A tryptophan in a loop of the target, a DUF4365 domain-containing protein from Pseudomonadota, marks the site where a 69-residue minibinder lays its two helices. All structures and effects described here come from computation, and none from experiment.

Target sequence: MSLLSESLVEEWLNRAGYFTIRGVRYGVNEIDLLAVRHTAQGIEARHIEVQISINPISYISPLTKEQSKTLGKNRTSSWTRPSNILEESISAWLDKKFYSRSKEAAREKAWPGLKWSLEFVHGEVRHQAELEAIRANGINTISFFTILSSLCHDPAFAYKGGAGTDIAEMLSYYVWHKESCGSD

Starting binder: MSEELRKKIEAELKTVEKRFNNAKSLLKFFRENGGSNPGYPISYAIYMILVDKIDELKELKKILKKLLQ

A model of the two together, with the target as the first chain:
Amino acid sequence: MSLLSESLVEEWLNRAGYFTIRGVRYGVNEIDLLAVRHTAQGIEARHIEVQISINPISYISPLTKEQSKTLGKNRTSSWTRPSNILEESISAWLDKKFYSRSKEAAREKAWPGLKWSLEFVHGEVRHQAELEAIRANGINTISFFTILSSLCHDPAFAYKGGAGTDIAEMLSYYVWHKESCGSD
Amino acid sequence: MSEELRKKIEAELKTVEKRFNNAKSLLKFFRENGGSNPGYPISYAIYMILVDKIDELKELKKILKKLLQ
């Protein structure tokens, strides 16, 4: 679920020395994670949105409400989008996740005056061009698998809490298996 | 204590020290810049979370050091 994936991303950031903040809101909009670290070069400030699906999905960005209505397709339809439709849905998604006035206000309210790098943690990506377009709009991207691999190879890693121990063991086996079998 | 367990505790201590030092550095930066520098004020809620985290990490550091004695 999204709470587990956000918790694992937060753990990864904490282990890198970051102070993390979850649930920063402005009105009804909520930021997934803010991460802050003070270095010799100044404050590193990261705004991180996490969107992970257990099942492969066709697109990260849903069709807009207007596109869905006009095309007669569900917002999450796997229908192969023409590039103009994809560009428009990506633009709406970027605004919602990163560039809206409410997201900017939430960051400013949390910690005024910082320059935030914008980052997106994604699962499996079916349409690489979609991810490339997100990057072209100034968003740093990282796969969730890279984060899981980093945690699993951390010698101190011990994910705790009830079923969390079993999950950490299963994730370690999955990561090991995937790496042993190559880039699958 | 086994050598494998000792190594894991030492690695966790390093991680906790890194987090502790970062949190203290952020608090120092806020104190030096936040009140008199409009570019760096931290919200009161986040300030209190940071203070609480520093105290938590300090206690965890003490516990891990005792386990290694």
């Amino acid at each position: 679920m999204s709470l587990l994936s956000e918790s694992l991303v937060e753990e990864w950031l904490n282990r890198a020395g970051y102070f993390t903040i979850r649930g920063v809101r402005y009105g009804v909009n909520e930021i997934d994670l803010l991460a802050v670290r003070h270095t010799a070069q100044g404050i590193e400030a990261r705004h991180i949105e996490v969107q992970i699906s257990i099942n492969p999905i066709s697109y990260i960005s849903p069709l807009t409400k207007e596109q869905s209505k006009t095309l007669g397709k569900n917002r999450t339809s796997s229908w192969t989008r023409p590039s103009n439709i994809l560009e428009e849905s990506i633009s709406a998604w970027l605004d919602k996740k990163f560039y809206s006035r409410s997201k900017e206000a939430a960051r400013e309210k949390a910690w005024p005056g910082l320059k935030w790098s914008l980052e997106f943690v994604h699962g499996e990506v079916r349409h690489q061009a979609e991810l490339e377009a997100i990057r072209a709009n100034g968003i740093n991207t990282i796969s969730f698998f890279t984060i899981l691999s980093s945690l699993c190879h951390d010698p101190a890693f011990a994910y705790k809490g009830g079923a969390g121990t079993d999950i950490a063991e299963m994730l370690s086996y999955y990561v090991w298996h995937k790496e042993s079998c190559g880039s699958d | 204590m086994s050598e494998e367990l000792r190594k894991k505790i030492e690695a966790e201590l390093k991680t906790v020290e890194k987090r502790f030092n970062n949190a203290k550095s952020l608090l120092k930066f806020f104190r030096e810049n936040g009140g008199s520098n409009p570019g760096y004020p931290i919200s009161y809620a986040i300030y209190m979370i940071l203070v609480d985290k520093i105290d938590e990490l300090k206690e965890l550091k003490k516990i891990l050091k005792k386990l290694l004695q």

Each trial makes replacements in the incumbent, the best binder so far. Residues belong to the binder unless assigned to the target.

## Trial 1

With glutamate in place of Leu5 and methionine in place of Ile49, would the binder hold the target more firmly?

Prediction: Yes, far more firmly, and this variant becomes the incumbent. Position 5 has no steady target contact in either form. Ile49, on the second helix, rests against the target's Phe19, whereas Met49 only grazes that ring and the target's Ile21. Asn22 also loses a hydrogen bond to the backbone of the target's His38. These contacts do not explain the gain.

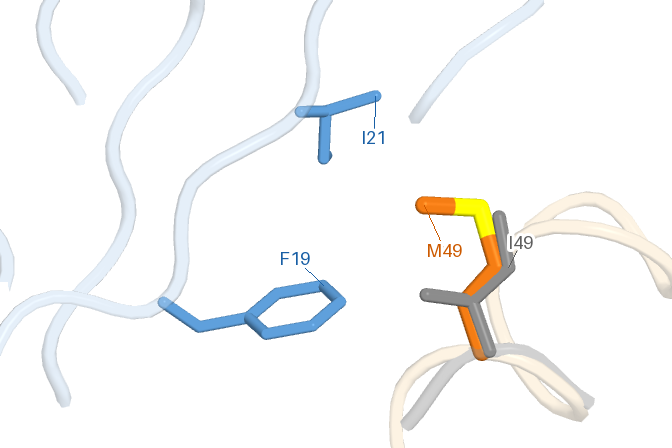
Methionine in place of Ile49 near the target's Phe19 and Ile21, with the old side chain gray, the new one orange and target residues blue. Here and below, any dashes link polar atoms that lie close in one sampled model; the text goes by what most predictions agree on, which may be fewer bonds.

## Trial 2

In which direction do lysine in place of Glu12 and arginine in place of Ser43 push binding?

Prediction: Sharply downward, so the incumbent stays. The variant has no reliable bound arrangement. Glu12, on the first helix, forms a salt bridge with the target's Arg15, which lysine would plausibly repel. Arginine might also crowd the loop, where Ser43 skims the target's Lys109 and Ala110.

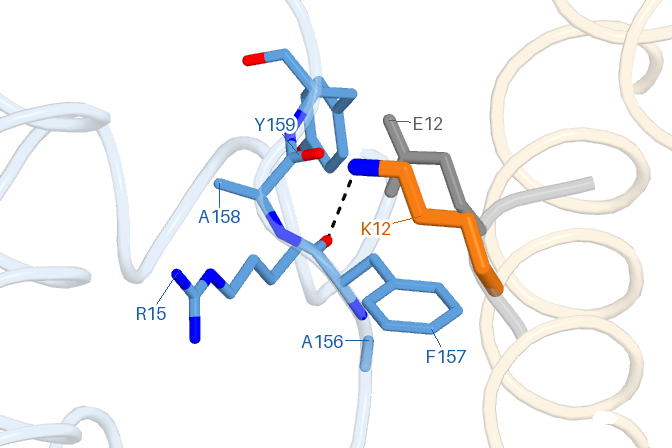
Lysine in place of Glu12, with the target's Arg15, Ala156 and Tyr159.

## Trial 3

Would a variant with valine in place of Ile9 and aspartate in place of Pro41 bind better or worse than the incumbent?

Prediction: About the same, and it is not kept. Valine, one carbon smaller than isoleucine, still lies against the target's Tyr159. Loop position 41 makes no lasting contact either way.

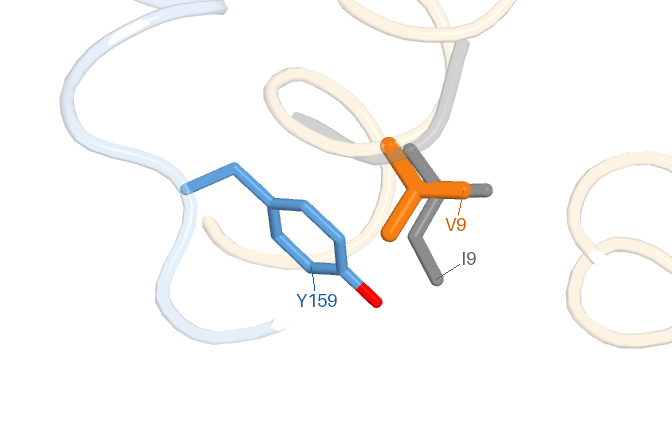
Valine in place of Ile9, beside the target's Tyr159.

## Trial 4

With phenylalanine in place of Leu26 and isoleucine in place of Leu64, does the binder hold on any differently?

Prediction: Yes, it loses much of its hold, and both replacements are dropped. No convincing complex emerges. Leu26 nestles among the target's Phe19, Val36, His38 and Trp111, a largely hydrophobic pocket that may be too tight for a ring. Leu64 only brushes the target's Tyr159, making it the less likely cause.

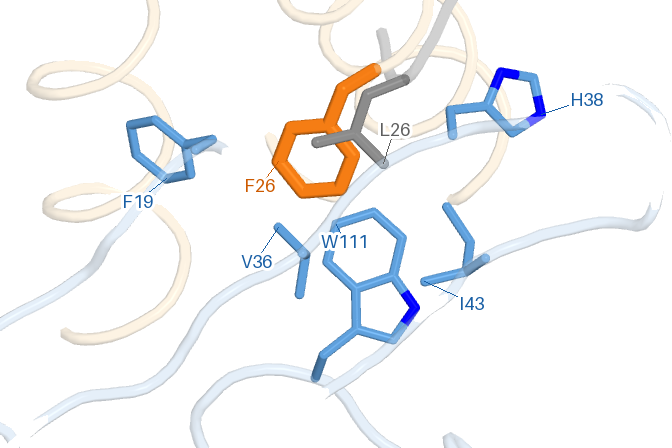
Phenylalanine in place of Leu26, among the target's Phe19, Val36, His38, Ile43 and Trp111.

## Trial 5

True or false: a variant with threonine in place of Ile46 and arginine in place of Met49 would outperform the incumbent.

Prediction: False, the two tie and the incumbent remains. Ile46 touches the target's Ile21, Ala110 and Trp111. Threonine keeps the tryptophan contact and hydrogen-bonds to the alanine's backbone, while Arg49 lies against the target's Phe19. The new contacts may offset the lost hydrophobic packing.

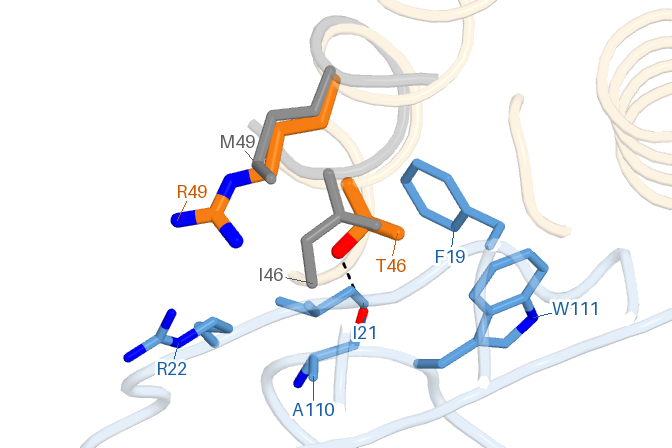
Threonine in place of Ile46 and arginine in place of Met49, with the target's Phe19, Ile21, Ala110 and Trp111.

## Trial 6

Given alanine in place of Ile9, serine in place of Asn22 and histidine in place of Phe29, would the binder grip more firmly?

Prediction: Yes, more firmly, and all three carry forward. Ala9 still meets the target's Tyr159. The hydrogen bond from position 22 moves along the target's backbone from Gly17 to His38. His29 keeps phenylalanine's contact with the target's Ile43 and adds a hydrogen bond to its Trp111. A polar ring may suit this spot, but no single replacement can take the credit.

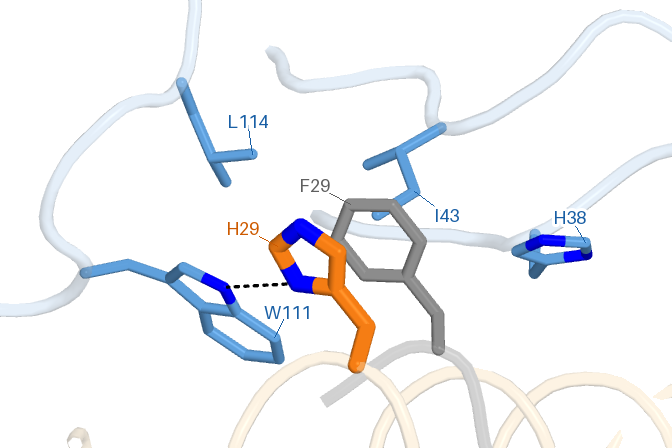
Histidine in place of Phe29, with the target's His38, Ile43 and Trp111.

## Trial 7

Which way does binding move with tyrosine in place of Leu26, valine in place of Phe30 and tyrosine in place of Ile46?

Prediction: Steeply downward, so the incumbent stands. All three original side chains touch the target's Trp111, and the variant cannot be placed with confidence. Two bulky tyrosines could overfill this region, consistent with the earlier ring at position 26, though the three effects cannot be separated.

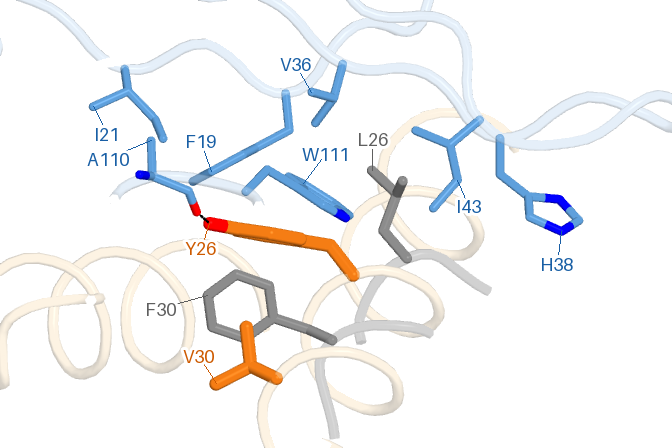
Tyrosine in place of Leu26 and valine in place of Phe30, with the target's Phe19, Val36, His38 and Trp111.

## Trial 8

Is binding better or worse with isoleucine in place of Arg19 and glycine in place of Leu60?

Prediction: Worse, and neither is kept. Isoleucine removes a positive charge near the target's Lys160 and trades contact with its Asn14 for its Phe157. Elsewhere, Glu12 loses its salt bridge, and Ala9 and Ala11 lose their packing. Those losses may outweigh any relief of repulsion, and glycine could also loosen the second helix.

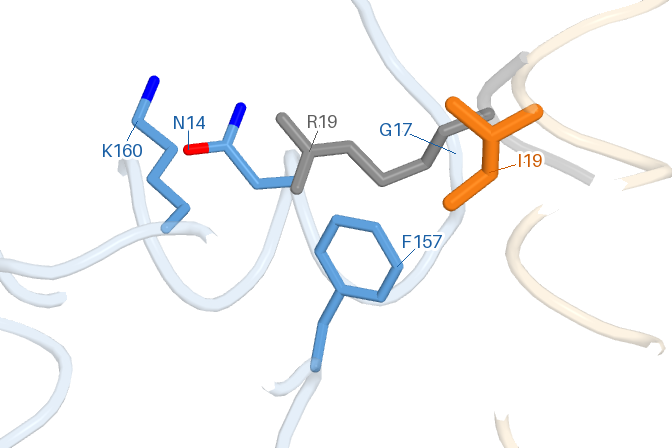
Isoleucine in place of Arg19, with the target's Asn14, Gly17, Phe157 and Lys160.

## Trial 9

Does the binder's hold change with leucine in place of Ala11 and glutamine in place of Leu26?

Prediction: Yes, it weakens greatly, and the variant is set aside. No dependable pose is found. Glutamine puts a polar amide into leucine's hydrophobic pocket, suggesting that polarity matters there as well as size. A larger residue at position 11 might also crowd the target's Ala156, which Ala11 already touches.

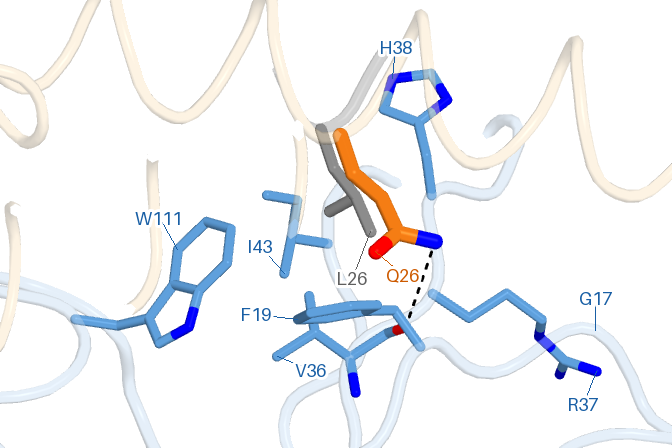
Glutamine in place of Leu26, among the target's Phe19, Val36, His38, Ile43 and Trp111.

## Trial 10

True or false: isoleucine in place of Glu12 and methionine in place of Lys53 would improve on the incumbent.

Prediction: False, the variant falls far short and is dropped. Ile12 has no steady contact, giving up the salt bridge to the target's Arg15 and packing against its Tyr159 and Lys160. The binder shifts, with Met53 touching the target's Tyr159 as well as its Phe19. Losing the acid may unseat the first helix.

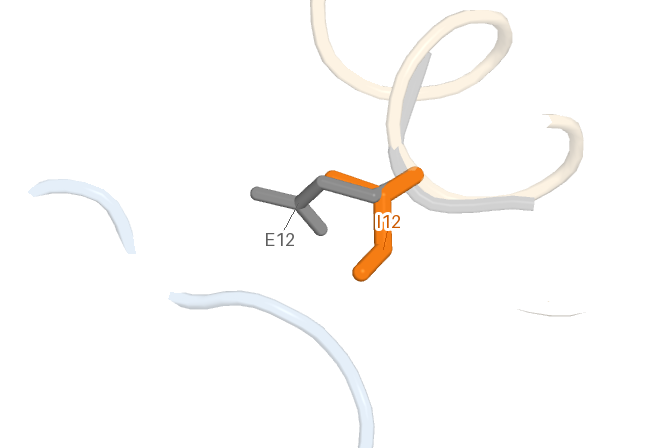
Isoleucine in place of Glu12, with the old binder laid onto the new pose and no target residue close enough to draw.

## Trial 11

Would glycine in place of Lys8 and threonine in place of Ser43 give a firmer hold?

Prediction: No, about as firm as before, so the incumbent continues. Lys8 leans on the target's Tyr159, while glycine only skims that region. Thr43 keeps the backbone hydrogen bond to the target's Lys109, adds another and touches its Pro112, but His29 loses its hydrogen bond. Gains and losses may cancel.

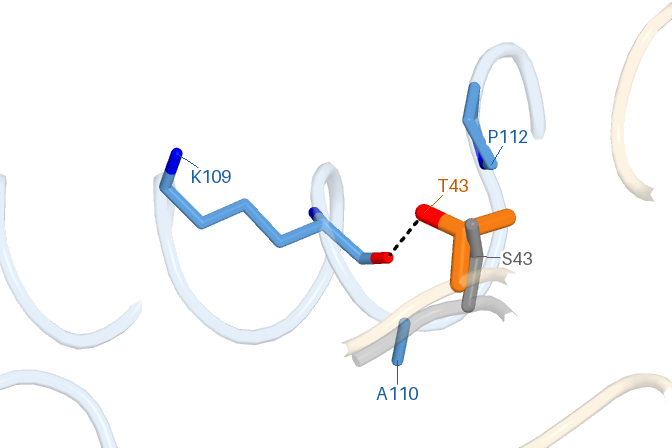
Threonine in place of Ser43, with the target's Lys109, Ala110 and Pro112.

## Trial 12

Where do alanine in place of His29 and tyrosine in place of Ile42 push binding?

Prediction: Nowhere much, and neither carries forward. Ala29 still reaches the target's Ile43, and Tyr42 meets the target's Lys109 and Ala110 as isoleucine does. The hydrogen bond from His29 disappears, which suggests that it is dispensable.

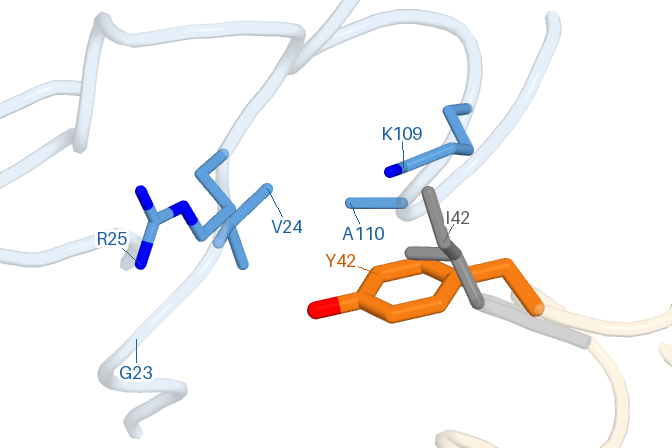
Tyrosine in place of Ile42, with the target's Val24, Lys109 and Ala110.

## Trial 13

Would a variant with phenylalanine in place of Lys18 and asparagine in place of Phe30 bind better or worse?

Prediction: Better, and it becomes the incumbent. Like lysine, Phe18 lies over the target's Ala16 and Gly17, and a flat ring may cover these small residues more effectively. Asn30 gives up contact with the target's Trp111. Ser25 gains a hydrogen bond to the target's His38 as Ser22 loses its own. The contacts do not settle which replacement helps.

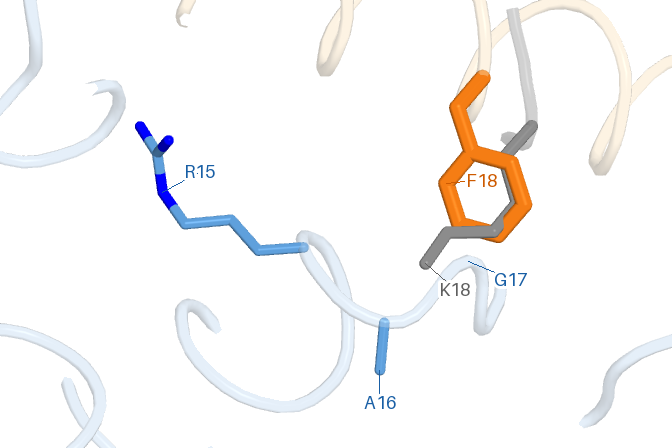
Phenylalanine in place of Lys18, with the target's Arg15, Ala16 and Gly17.

## Trial 14

With methionine in place of Pro38 and glutamate in place of Leu60, is the hold any different?

Prediction: Not really, and the incumbent is retained. Neither position 38 in the loop nor position 60 on the second helix engages the target steadily before or after, which probably explains the tie.

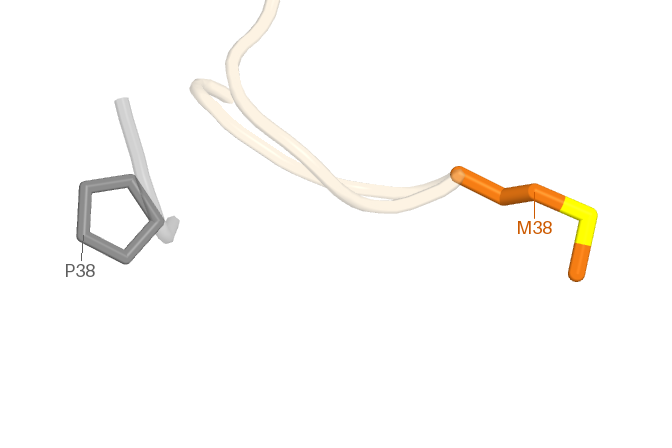
Methionine in place of Pro38, with the old binder laid onto the new pose and no target residue near enough to show.

## Trial 15

True or false: a binder with alanine in place of Glu12 and methionine in place of Leu50 would beat the incumbent.

Prediction: False, it does worse and is discarded. Ala12 still touches the target's Tyr159 but cannot form the salt bridge to its Arg15, and Thr15 loses contact with that arginine too. Met50 keeps leucine's contact with the target's Phe19 and also reaches its Trp111, so the missing acid seems the likelier cause.

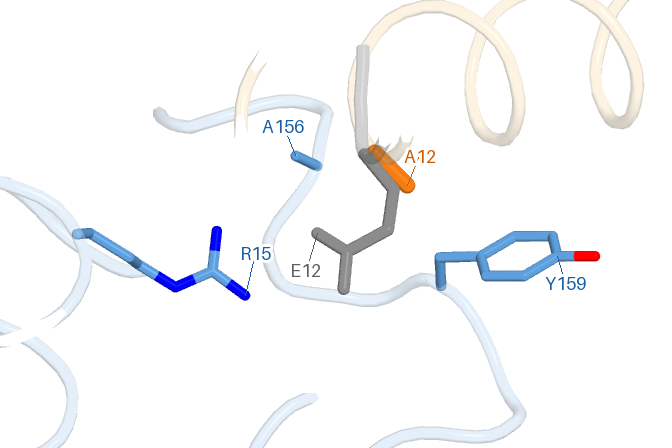
Alanine in place of Glu12, with the target's Arg15, Ala156 and Tyr159.

## Trial 16

Would the binder hold more firmly with asparagine in place of Ala23 and phenylalanine in place of Asn30?

Prediction: No, about as firmly, and the incumbent stays. Asn23 gains only glancing contact with the target's Gly17 and Phe19. Phe30 regains its packing against the target's Trp111 without evident benefit, hinting that Phe18 matters more than Asn30 in the earlier gain.

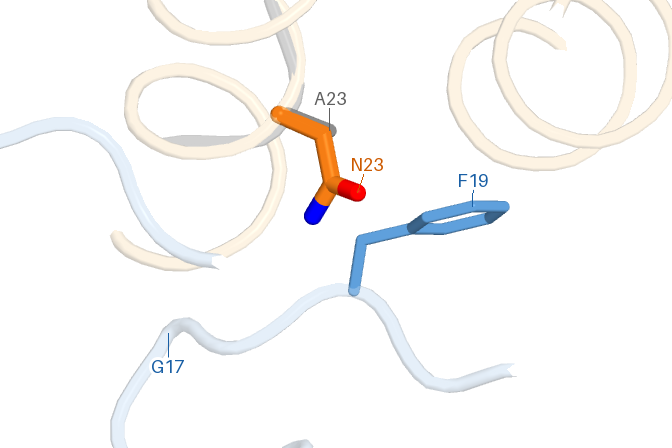
Asparagine in place of Ala23, near the target's Gly17 and Phe19.

## Trial 17

In which direction does binding go with asparagine in place of Lys8 and methionine in place of Leu50?

Prediction: It stays about level, and neither is adopted. Asn8 keeps contact with the target's Tyr159 and trades its Ala158 for its Pro155. Met50 again spans the target's Phe19 and Trp111. Its apparent harmlessness here further implicates the loss of Glu12 in trial 15.

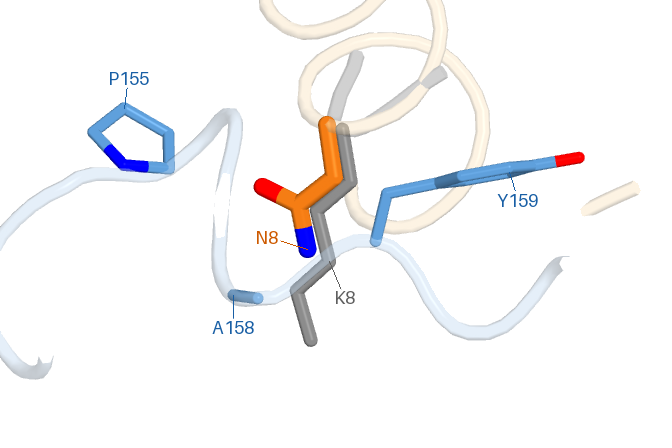
Asparagine in place of Lys8, with the target's Pro155, Ala158 and Tyr159.

## Which design comes out best?

The incumbent from trial 13 is predicted to bind far better than the start, with a confidently modelled interface. It carries Glu5 and Met49 from trial 1, Ala9, Ser22 and His29 from trial 6, and Phe18 and Asn30 from trial 13.

Final binder: MSEEERKKAEAELKTVEFRFNSAKSLLKHNRENGGSNPGYPISYAIYMMLVDKIDELKELKKILKKLLQ

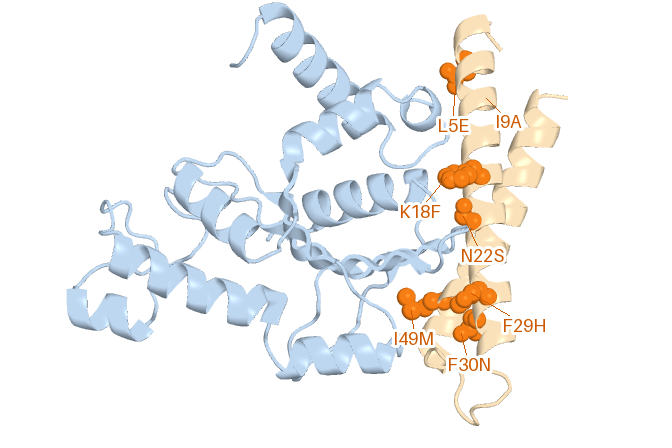
The final complex, with the target pale blue, the binder pale orange and side chains that differ from the start as orange spheres.

## What does this target want from a binder?

The predictions favor two anchors on the first helix. One is glutamate at position 12, paired with the target's Arg15. The other is leucine at position 26, seated among the target's Phe19, Val36, His38 and Trp111. Every variant that replaces either fares worse, although each also carries another replacement.

Around these anchors, the favored design lays Phe18 over the target's Ala16 and Gly17, and hydrogen-bonds Ser25 to its His38. The nonpolar Ile46, Met49 and Leu50 cover the target's Phe19, Ile21 and Trp111, though threonine at 46 with arginine at 49 is tolerated, as is methionine at 50. Positions 8, 9, 29 and 42 accept side chains of different sizes.

The predictions argue against a neutral or positive residue at 12, an aromatic or polar one at 26, and changes elsewhere that pull the salt bridge apart.